# Nanobody substitutions at a modelled interface with VirB7

The target was the type IV secretion system putative lipoprotein VirB7 from Sphingomonas, and the binder was a 124-residue nanobody (VHH). All complex structures and effects on binding were computed, not measured.

Target sequence: MKRSLLALPIAAMLAGCLSTPPPPPAPYRAIGTEPFWNLLIDEHHITFTQMDGQPVQQPTPRPINGIAGEIYQTPRIHVNIVHSRSCSDGMSDRVYPDTVQVDVDGRRFNGCGGL

Starting design: EVQLVESGGGLVQPGGSLRLSCAASRFISDAKYLYWVRQAPGKGLEWVSEIDGDDGDTKYPDSVKGRFTISRDNAKNTLYLQMNSLRPEDTAVYYCAALYEYRTGGSYYQRLYRGQGTLVTVSS

The predicted pose of the binder on its target:
Amino acid sequence: MKRSLLALPIAAMLAGCLSTPPPPPAPYRAIGTEPFWNLLIDEHHITFTQMDGQPVQQPTPRPINGIAGEIYQTPRIHVNIVHSRSCSDGMSDRVYPDTVQVDVDGRRFNGCGGL
Amino acid sequence: EVQLVESGGGLVQPGGSLRLSCAASRFISDAKYLYWVRQAPGKGLEWVSEIDGDDGDTKYPDSVKGRFTISRDNAKNTLYLQMNSLRPEDTAVYYCAALYEYRTGGSYYQRLYRGQGTLVTVSS
């Protein structure tokens, strides 16, 4: 049996770092305090975290934008963000620009975001 | 795995003071948020304080504002809750909690840890 050896091309991938990429945008953050929860939206994931239980993470969809804010819809997490409102968490002197509602696995959570 | 261990609970008279401590097995200077929460008998968890790990901003509900102070000592790796002017309704198991955040592949990930709790009883 004679096998013809085909010369495999040497793939010398020289990745030069000729420029630095821009830093990724800061994530969007929302919180609630009754019960406690955190929401984090970045380019790749929406993450919802409570004091009890495992985090829920979903791929970040393209938002539905409106005059008053944005909506993110995934199979397990729905986020409604309303801009230009004064929002207090009731627990700090901090004032948030956004009122936020999150539905996770059929449960509704209310809070503030945008800082 | 992060372990958090609370201490300093006990029996105290109304109007008294206690200082709770929370020792952590991971640097608290790396935490995004640090918390105290409490659970009174037959009730759900009540959030009683937060310190933002980045800017040191603090949060308190009206029920404890002006009486409780959250603080940290990064060198001792310890979170504190100073409780003054204690009332019978402050009776609860107090837990510390820490939220750690890390970034990989351009995404942010969070992990929340909570200790086992320390009992505070405010009674004559």

Residues were numbered sequentially along each chain, not by an antibody scheme. The starting design engaged the target with its framework and all three CDRs. Binder Tyr35, Val37, Trp47, Pro61, Ala97 and Leu112 covered a largely nonpolar surface formed by target loop residues Thr33, Phe36, Met51 and Met91. In CDR2, Asp52, Asp55 and Asp57 formed salt bridges with target Arg94, while Lys59 paired with target Asp89. CDR3 reached across the target's strands, with Glu101 paired to target Arg29, and Tyr108 and Gln110 resting on target Leu40.

Each variant was made from the best design at that point, called the parent sequence.

## Variant 1: p.Lys59Trp

The CDR2 substitution p.Lys59Trp left the score essentially unchanged and was not kept. Lysine had formed a salt bridge with target Asp89, hydrogen-bonded to Tyr96 and lain against Met91 and Ser92, but its positive charge sat near that of Arg94. Tryptophan rested on target Ser92 and Arg94, while binder Asp55 and Asp57 lost their salt bridges to the arginine. Binder Leu45 and Arg114 gained contact with target Met51. Gains and losses may have cancelled.

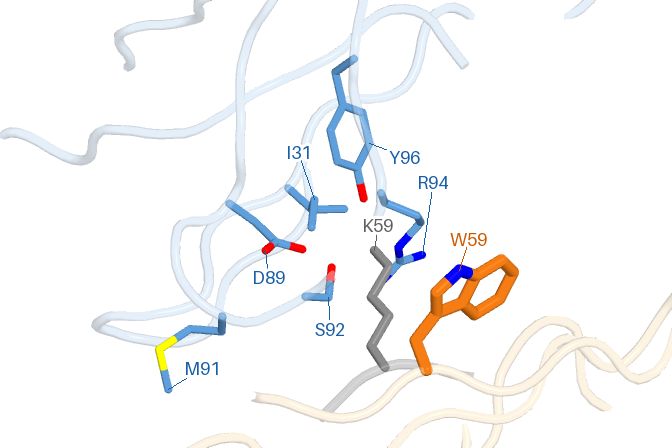
The p.Lys59Trp site, with the old side chain in gray, the new one in orange and target residues including Asp89, Ser92 and Arg94 in blue. Throughout, dashed lines are the polar contacts of just the one model drawn; the discussion ignores those that don't recur across predictions.

## Variant 2: p.Tyr35Phe/p.Asp57Thr

Combining p.Tyr35Phe in CDR1 with p.Asp57Thr in CDR2 had a positive predicted effect, and this variant became the parent sequence. Phe35 shed the hydroxyl but stayed against target Phe36 and Met51, nonpolar neighbors suited to a plain ring. Thr57 still touched target Arg94, with a hydrogen bond replacing the salt bridge. Among other shifts, binder Tyr33 met target Ile31 and binder Trp47 left target Phe36. This comparison could not divide the credit between the substitutions.

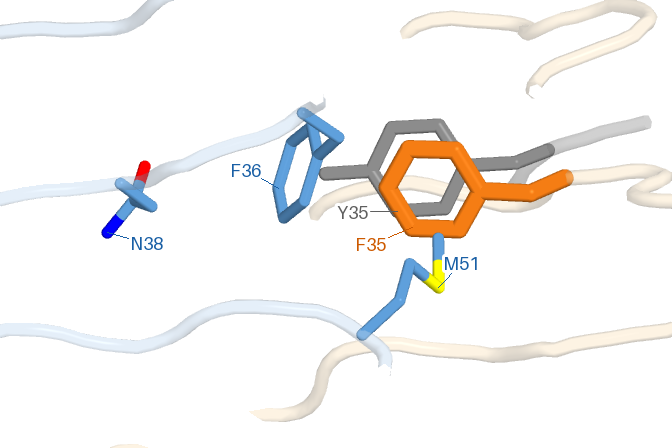
The p.Tyr35Phe substitution beside target Phe36, Asn38 and Met51.

## Variant 3: p.Phe35His

The CDR1 variant p.Phe35His was inferior by the score and was dropped. Histidine touched target Phe36 and Met51 as phenylalanine had, although binder Glu101 lost contact with target Leu40. A smaller, more polar ring probably matched this hydrophobic patch less well.

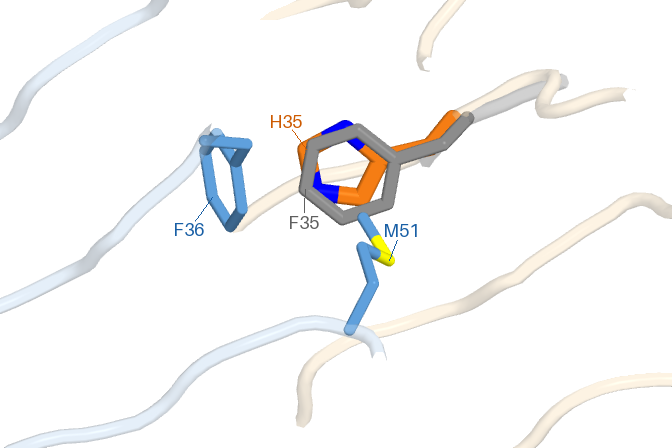
The p.Phe35His substitution with target Phe36 and Met51.

## Variant 4: p.Glu50Met

With p.Glu50Met in CDR2, the design was superior by the score and became the parent sequence. Glutamate had only grazed target Ile31 and Phe36, whereas methionine settled against both. A carboxylate is costly to strip of water, so a flexible nonpolar chain plausibly suited these neighbors better.

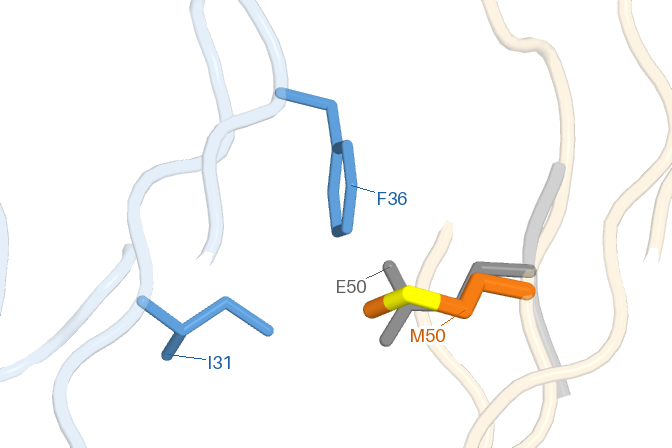
The p.Glu50Met substitution next to target Ile31 and Phe36.

## Variant 5: p.Phe35Tyr

The predicted effect of the CDR1 reversion p.Phe35Tyr was negative, so Phe35 stayed. Both rings lay against target Phe36 and Met51, and the contacts alone did not explain the difference. The variant did isolate the hydroxyl, however, suggesting that a polar group carried a penalty here.

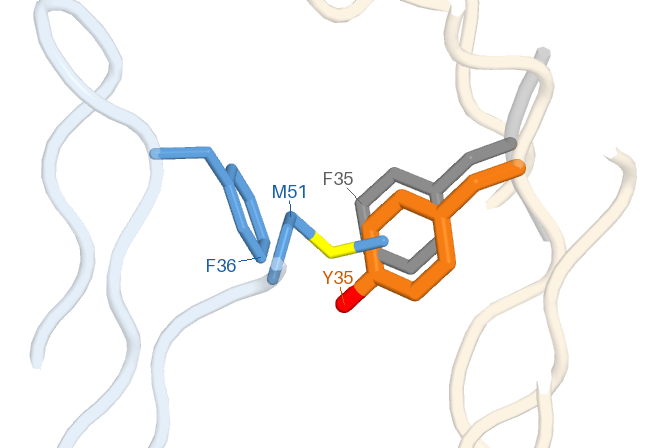
The p.Phe35Tyr site with target Phe36 and Met51.

## Variant 6: p.Arg103Phe/p.Ser107Leu

The CDR3 pair p.Arg103Phe/p.Ser107Leu was far inferior by the score and was discarded. In the parent sequence, Arg103 had just brushed target Pro24, and Ser107 had hydrogen-bonded to target His45. The variant could not be placed reliably on the target, so its contacts were unknown. Leucine's side chain cannot form serine's hydrogen bond, but neither substitution could be singled out as the cause.

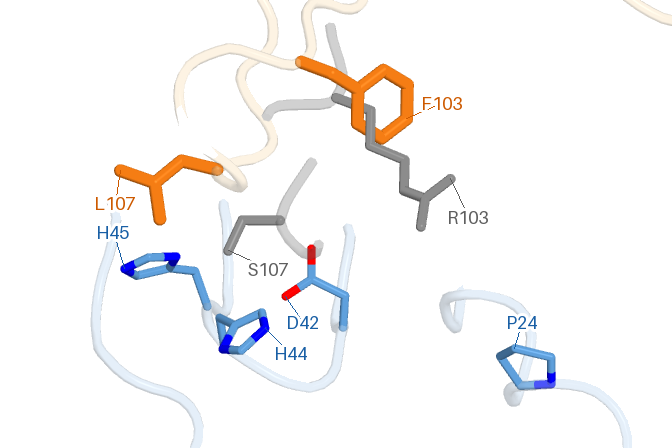
The p.Arg103Phe/p.Ser107Leu sites with target Pro24, Asp42, His44 and His45.

## Variant 7: p.Phe35Tyr/p.Leu112Phe

Together, p.Phe35Tyr in CDR1 and p.Leu112Phe in CDR3 had a negative predicted effect and were not retained. Position 35 kept its contacts with target Phe36 and Met51. Leu112 had touched target Met51, and the larger Phe112 also reached target Phe36 and Gln50. Since Tyr35 was unfavorable alone, the wider contact evidently failed to rescue it, though Phe112 was not necessarily harmful itself.

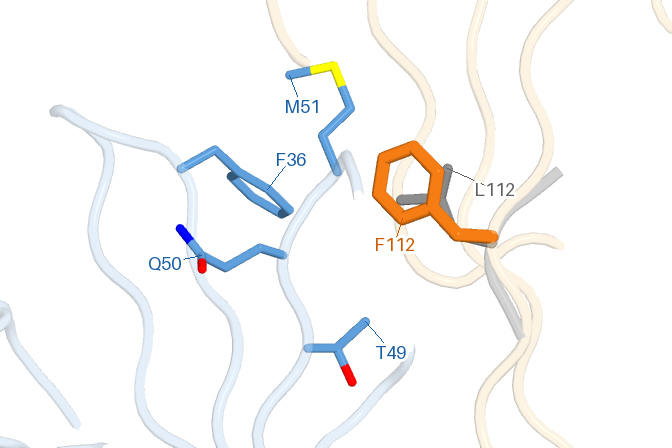
The p.Leu112Phe substitution among target Phe36, Thr49, Gln50 and Met51.

## Variant 8: p.Tyr33Arg

For p.Tyr33Arg in CDR1, the predicted effect was strongly negative, and Tyr33 remained. Tyrosine had leaned on target Ile31; arginine gave up that contact and brought a positive charge near target Arg94. At target Asn38, binder Gln110 lost a hydrogen bond and binder Leu99 gained a contact. Lost packing and charge repulsion probably both contributed.

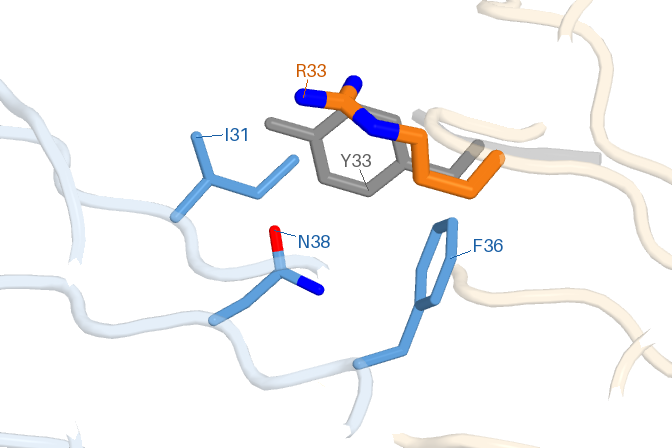
The p.Tyr33Arg substitution with target Ile31, Phe36 and Asn38.

## Variant 9: p.Lys59Trp

Made again, now alongside Phe35, Met50 and Thr57, p.Lys59Trp was far superior by the score and was carried forward. Lysine's salt bridge to target Asp89 and hydrogen bond to Tyr96 disappeared. In exchange, the indole spread across target Ile31, Met91, Ser92 and Arg94 and hydrogen-bonded to Asp89.

A broad, uncharged ring with a hydrogen-bond donor appeared well suited to this mixed surface. It had fitted less extensively in the starting design, so the intervening substitutions presumably allowed it to sit differently. A neutral result in one sequence did not forecast the result in another.

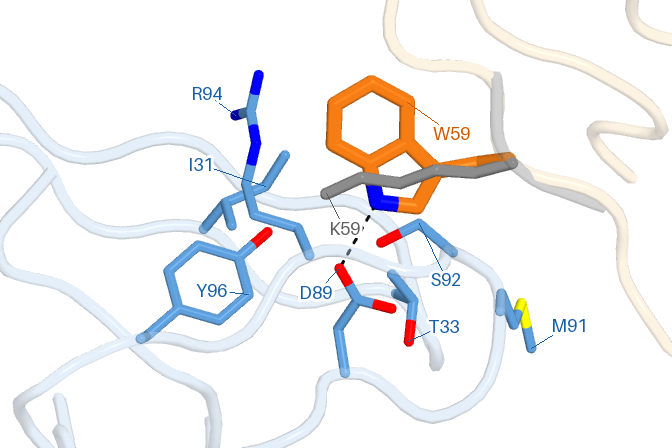
The p.Lys59Trp site with target Ile31, Asp89, Met91, Ser92 and Arg94.

## Variant 10: p.Phe35Met

The CDR1 variant p.Phe35Met was level with the parent sequence by the score and was not adopted. Methionine preserved the contacts with target Phe36 and Met51, and binder Trp47 also reached Phe36. Taken with histidine and tyrosine, this suggested that nonpolar character mattered more here than aromaticity.

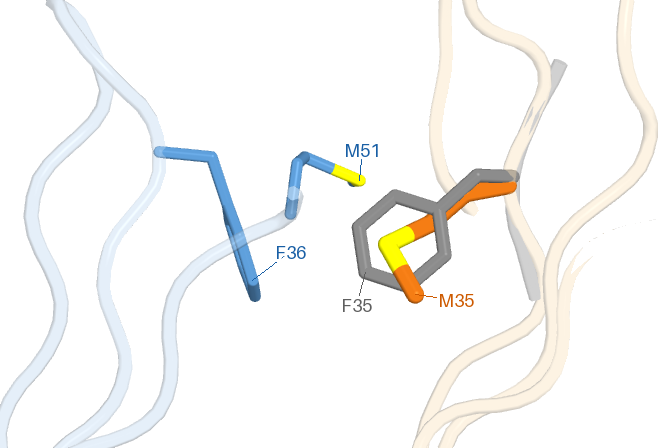
The p.Phe35Met substitution beside target Phe36 and Met51.

## Variant 11: p.Trp59Lys/p.Glu101Asp

Pairing p.Trp59Lys in CDR2 with p.Glu101Asp in CDR3 had a large negative predicted effect, and the parent sequence stood. Lysine recovered its polar links to target Asp89 and Tyr96, but lost the packing against Ile31 and Arg94 and again placed like charges together. The shorter Asp101 kept the salt bridge to target Arg29. Variant 9 made tryptophan's removal the likely main cause, although Asp101 was not tested alone.

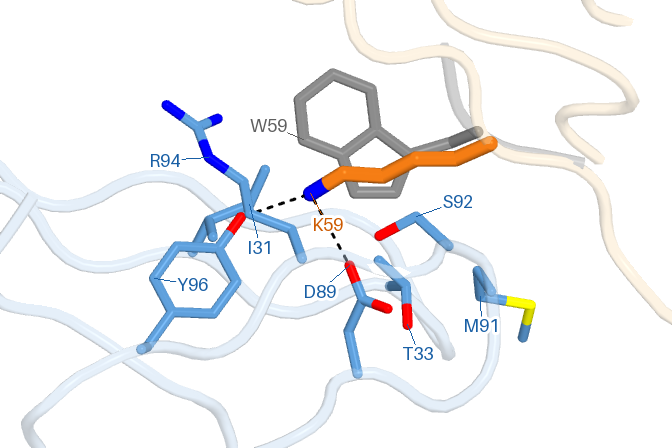
The p.Trp59Lys substitution with target Ile31, Asp89, Arg94 and Tyr96.

## Variant 12: p.Tyr33Phe

The predicted effect of p.Tyr33Phe in CDR1 was neutral, and tyrosine was kept. Either ring rested on target Ile31. The hydroxyl therefore seemed dispensable, while the earlier arginine variant suggested that an uncharged packing surface mattered.

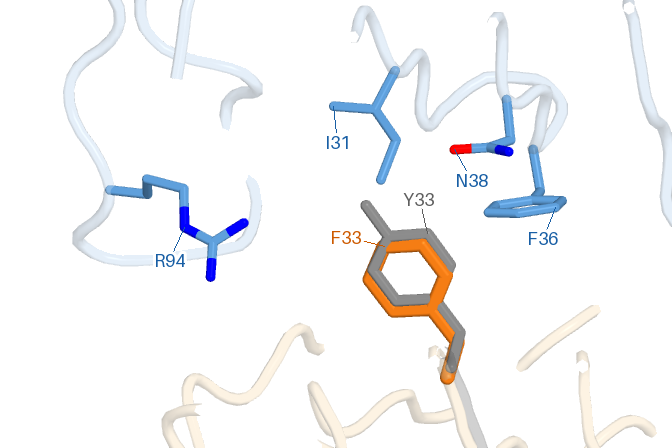
The p.Tyr33Phe site with target Ile31, Phe36, Asn38 and Arg94.

## Variant 13: p.Asp55Ser

Introducing p.Asp55Ser into CDR2 made no clear difference to the score, so the parent sequence was retained. A hydrogen bond to target Arg94 replaced the salt bridge. With binder Asp52 still supplying a countercharge, a neutral polar partner may have sufficed.

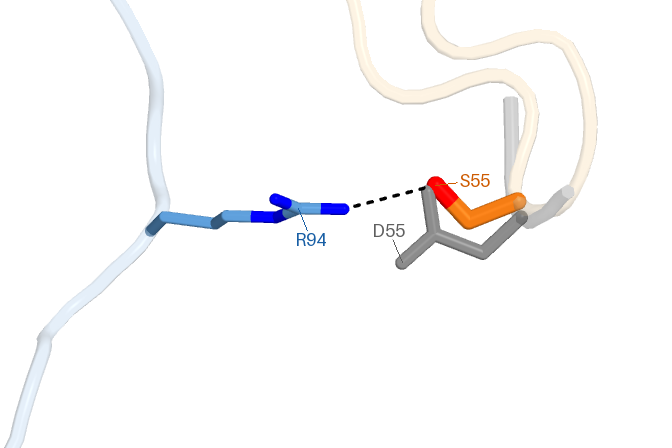
The p.Asp55Ser substitution beside target Arg94.

## Variant 14: p.Glu101Ser/p.Ser107Asn

The CDR3 variant p.Glu101Ser/p.Ser107Asn proved inferior by the score and was set aside. At position 101, the salt bridge to target Arg29 became a hydrogen bond. Asn107 stayed against target His44 and hydrogen-bonded to it instead of His45. New contacts elsewhere, including binder Leu45 with target Asp52, did not compensate. Losing the acid may have mattered because binder Lys32 also lay near target Arg29, but the substitutions were not separated.

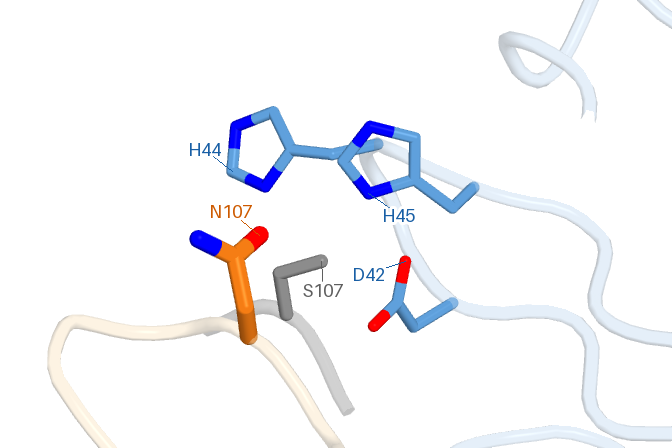
The p.Ser107Asn substitution with target Asp42, His44 and His45.

## Variant 15: p.Leu112Pro

In CDR3, p.Leu112Pro had a neutral predicted effect and was not carried forward. Leucine had pressed against target Met51, whereas proline only skimmed Gln50, Met51, Gly53 and Pro55. Binder Trp47 gained contact with target Met51, which may have offset the loss.

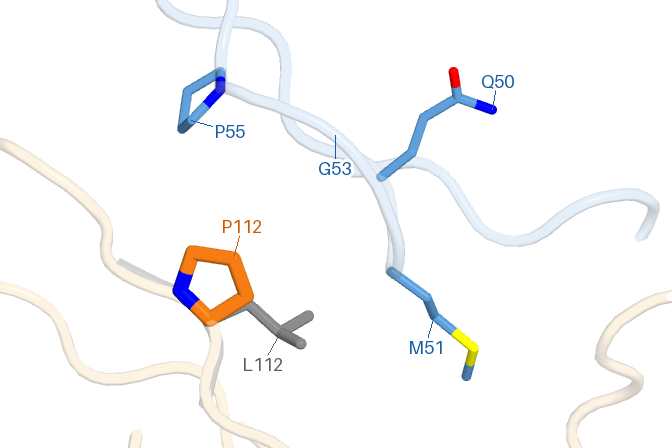
The p.Leu112Pro site with target Gln50, Met51, Gly53 and Pro55.

## Variant 16: p.Asp52Gln

The CDR2 variant p.Asp52Gln scored about the same as the parent sequence, which stayed in place. Glutamine hydrogen-bonded to target Arg94 where aspartate had formed a salt bridge. As at position 55, the charge appeared expendable while a nearby acid remained.

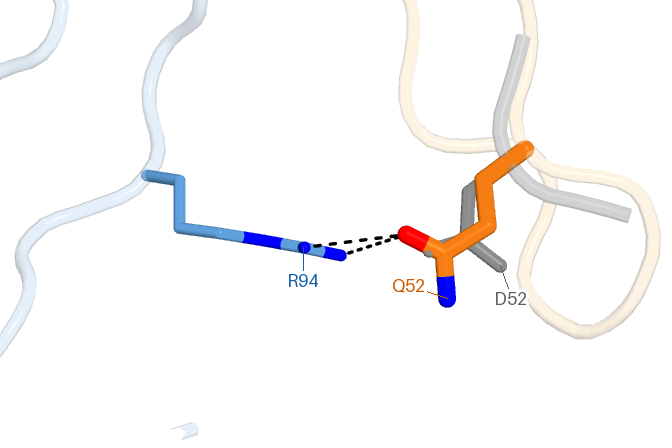
The p.Asp52Gln substitution next to target Arg94.

## Variant 17: p.Trp59Ile

With p.Trp59Ile in CDR2, the design was inferior by the score, and Trp59 stayed. Isoleucine still touched target Met91 and Ser92, but no longer reached Ile31 or Arg94 and could not hydrogen-bond to Asp89. The backbone hydrogen bond between binder Tyr60 and target Met91 also disappeared, as did the salt bridge between binder Arg114 and target Asp52. Hydrophobicity alone apparently could not replace the indole's reach and donor group.

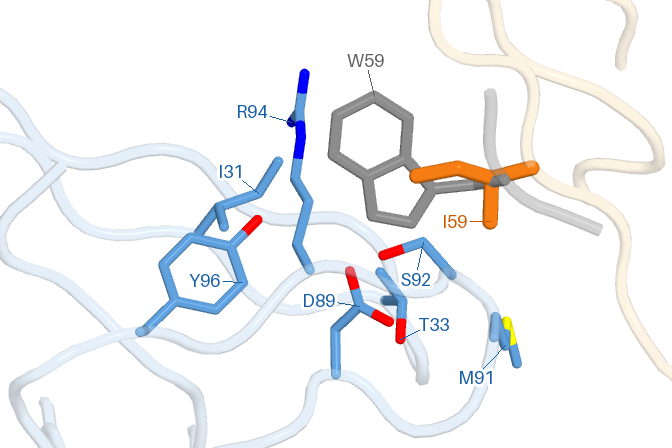
The p.Trp59Ile substitution among target Ile31, Asp89, Met91, Ser92 and Arg94.

## Variant 18: p.Asp55Ser/p.Trp59Lys

The predicted effect of the CDR2 pair p.Asp55Ser/p.Trp59Lys was strongly negative, and it was rejected. Lysine again traded the indole's broad contact for a salt bridge to target Asp89 and a hydrogen bond to Tyr96, with its charge near Arg94. Binder Ser55 now scarcely reached that arginine, and binder Thr57 lost hold of it. Because p.Asp55Ser alone had been neutral, lysine probably drove the decline, perhaps aggravated by the missing acid.

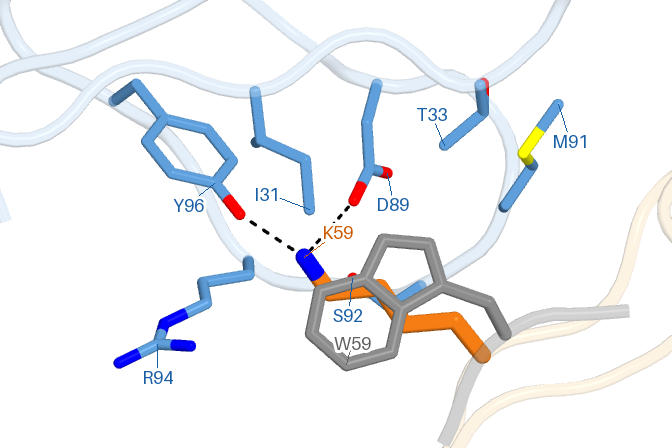
The p.Trp59Lys site with target Asp89, Met91, Ser92, Arg94 and Tyr96.

## The final design

The best design was variant 9, carrying p.Tyr35Phe/p.Glu50Met/p.Asp57Thr/p.Lys59Trp. It was far superior to the starting design by the score, and its interface was predicted with confidence.

Final sequence: EVQLVESGGGLVQPGGSLRLSCAASRFISDAKYLFWVRQAPGKGLEWVSMIDGDDGTTWYPDSVKGRFTISRDNAKNTLYLQMNSLRPEDTAVYYCAALYEYRTGGSYYQRLYRGQGTLVTVSS

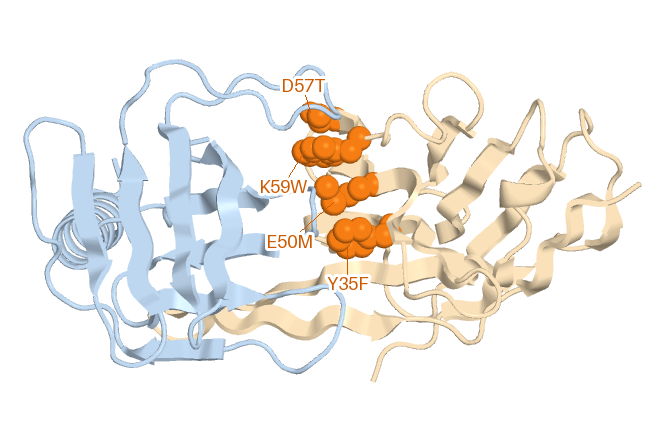
The whole final complex, with the target in pale blue, the binder in pale orange and side chains that differ from the start as orange spheres.

## What the target wanted from a binder

The predictions favored nonpolar side chains against target Ile31, Phe36 and Met51. On the binder, this meant tyrosine or phenylalanine at position 33, phenylalanine or methionine at 35, and methionine at 50. Once Phe35, Met50 and Thr57 were present, they strongly favored tryptophan at 59, spanning target Ile31 and the loop from Asp89 to Arg94.

Around target Arg94, the favored design placed acidic or neutral polar residues at binder positions 52, 55 and 57, and either remaining aspartate could individually give way to a hydrogen-bonding residue. In CDR3, it kept Glu101 opposite target Arg29 and Ser107 beside target His45, although the evidence came only from paired substitutions. Binder Val37, Trp47, Tyr60, Tyr108 and Gln110 supplied further contacts but were never varied, while position 112 tolerated proline.

The predictions disfavored polar rings at binder position 35, glutamate at 50, isoleucine in place of Trp59, and bulky hydrophobic residues at 103 and 107 together. In the improved designs, they weighed heavily against a positive side chain at 33 or 59, close to target Arg94.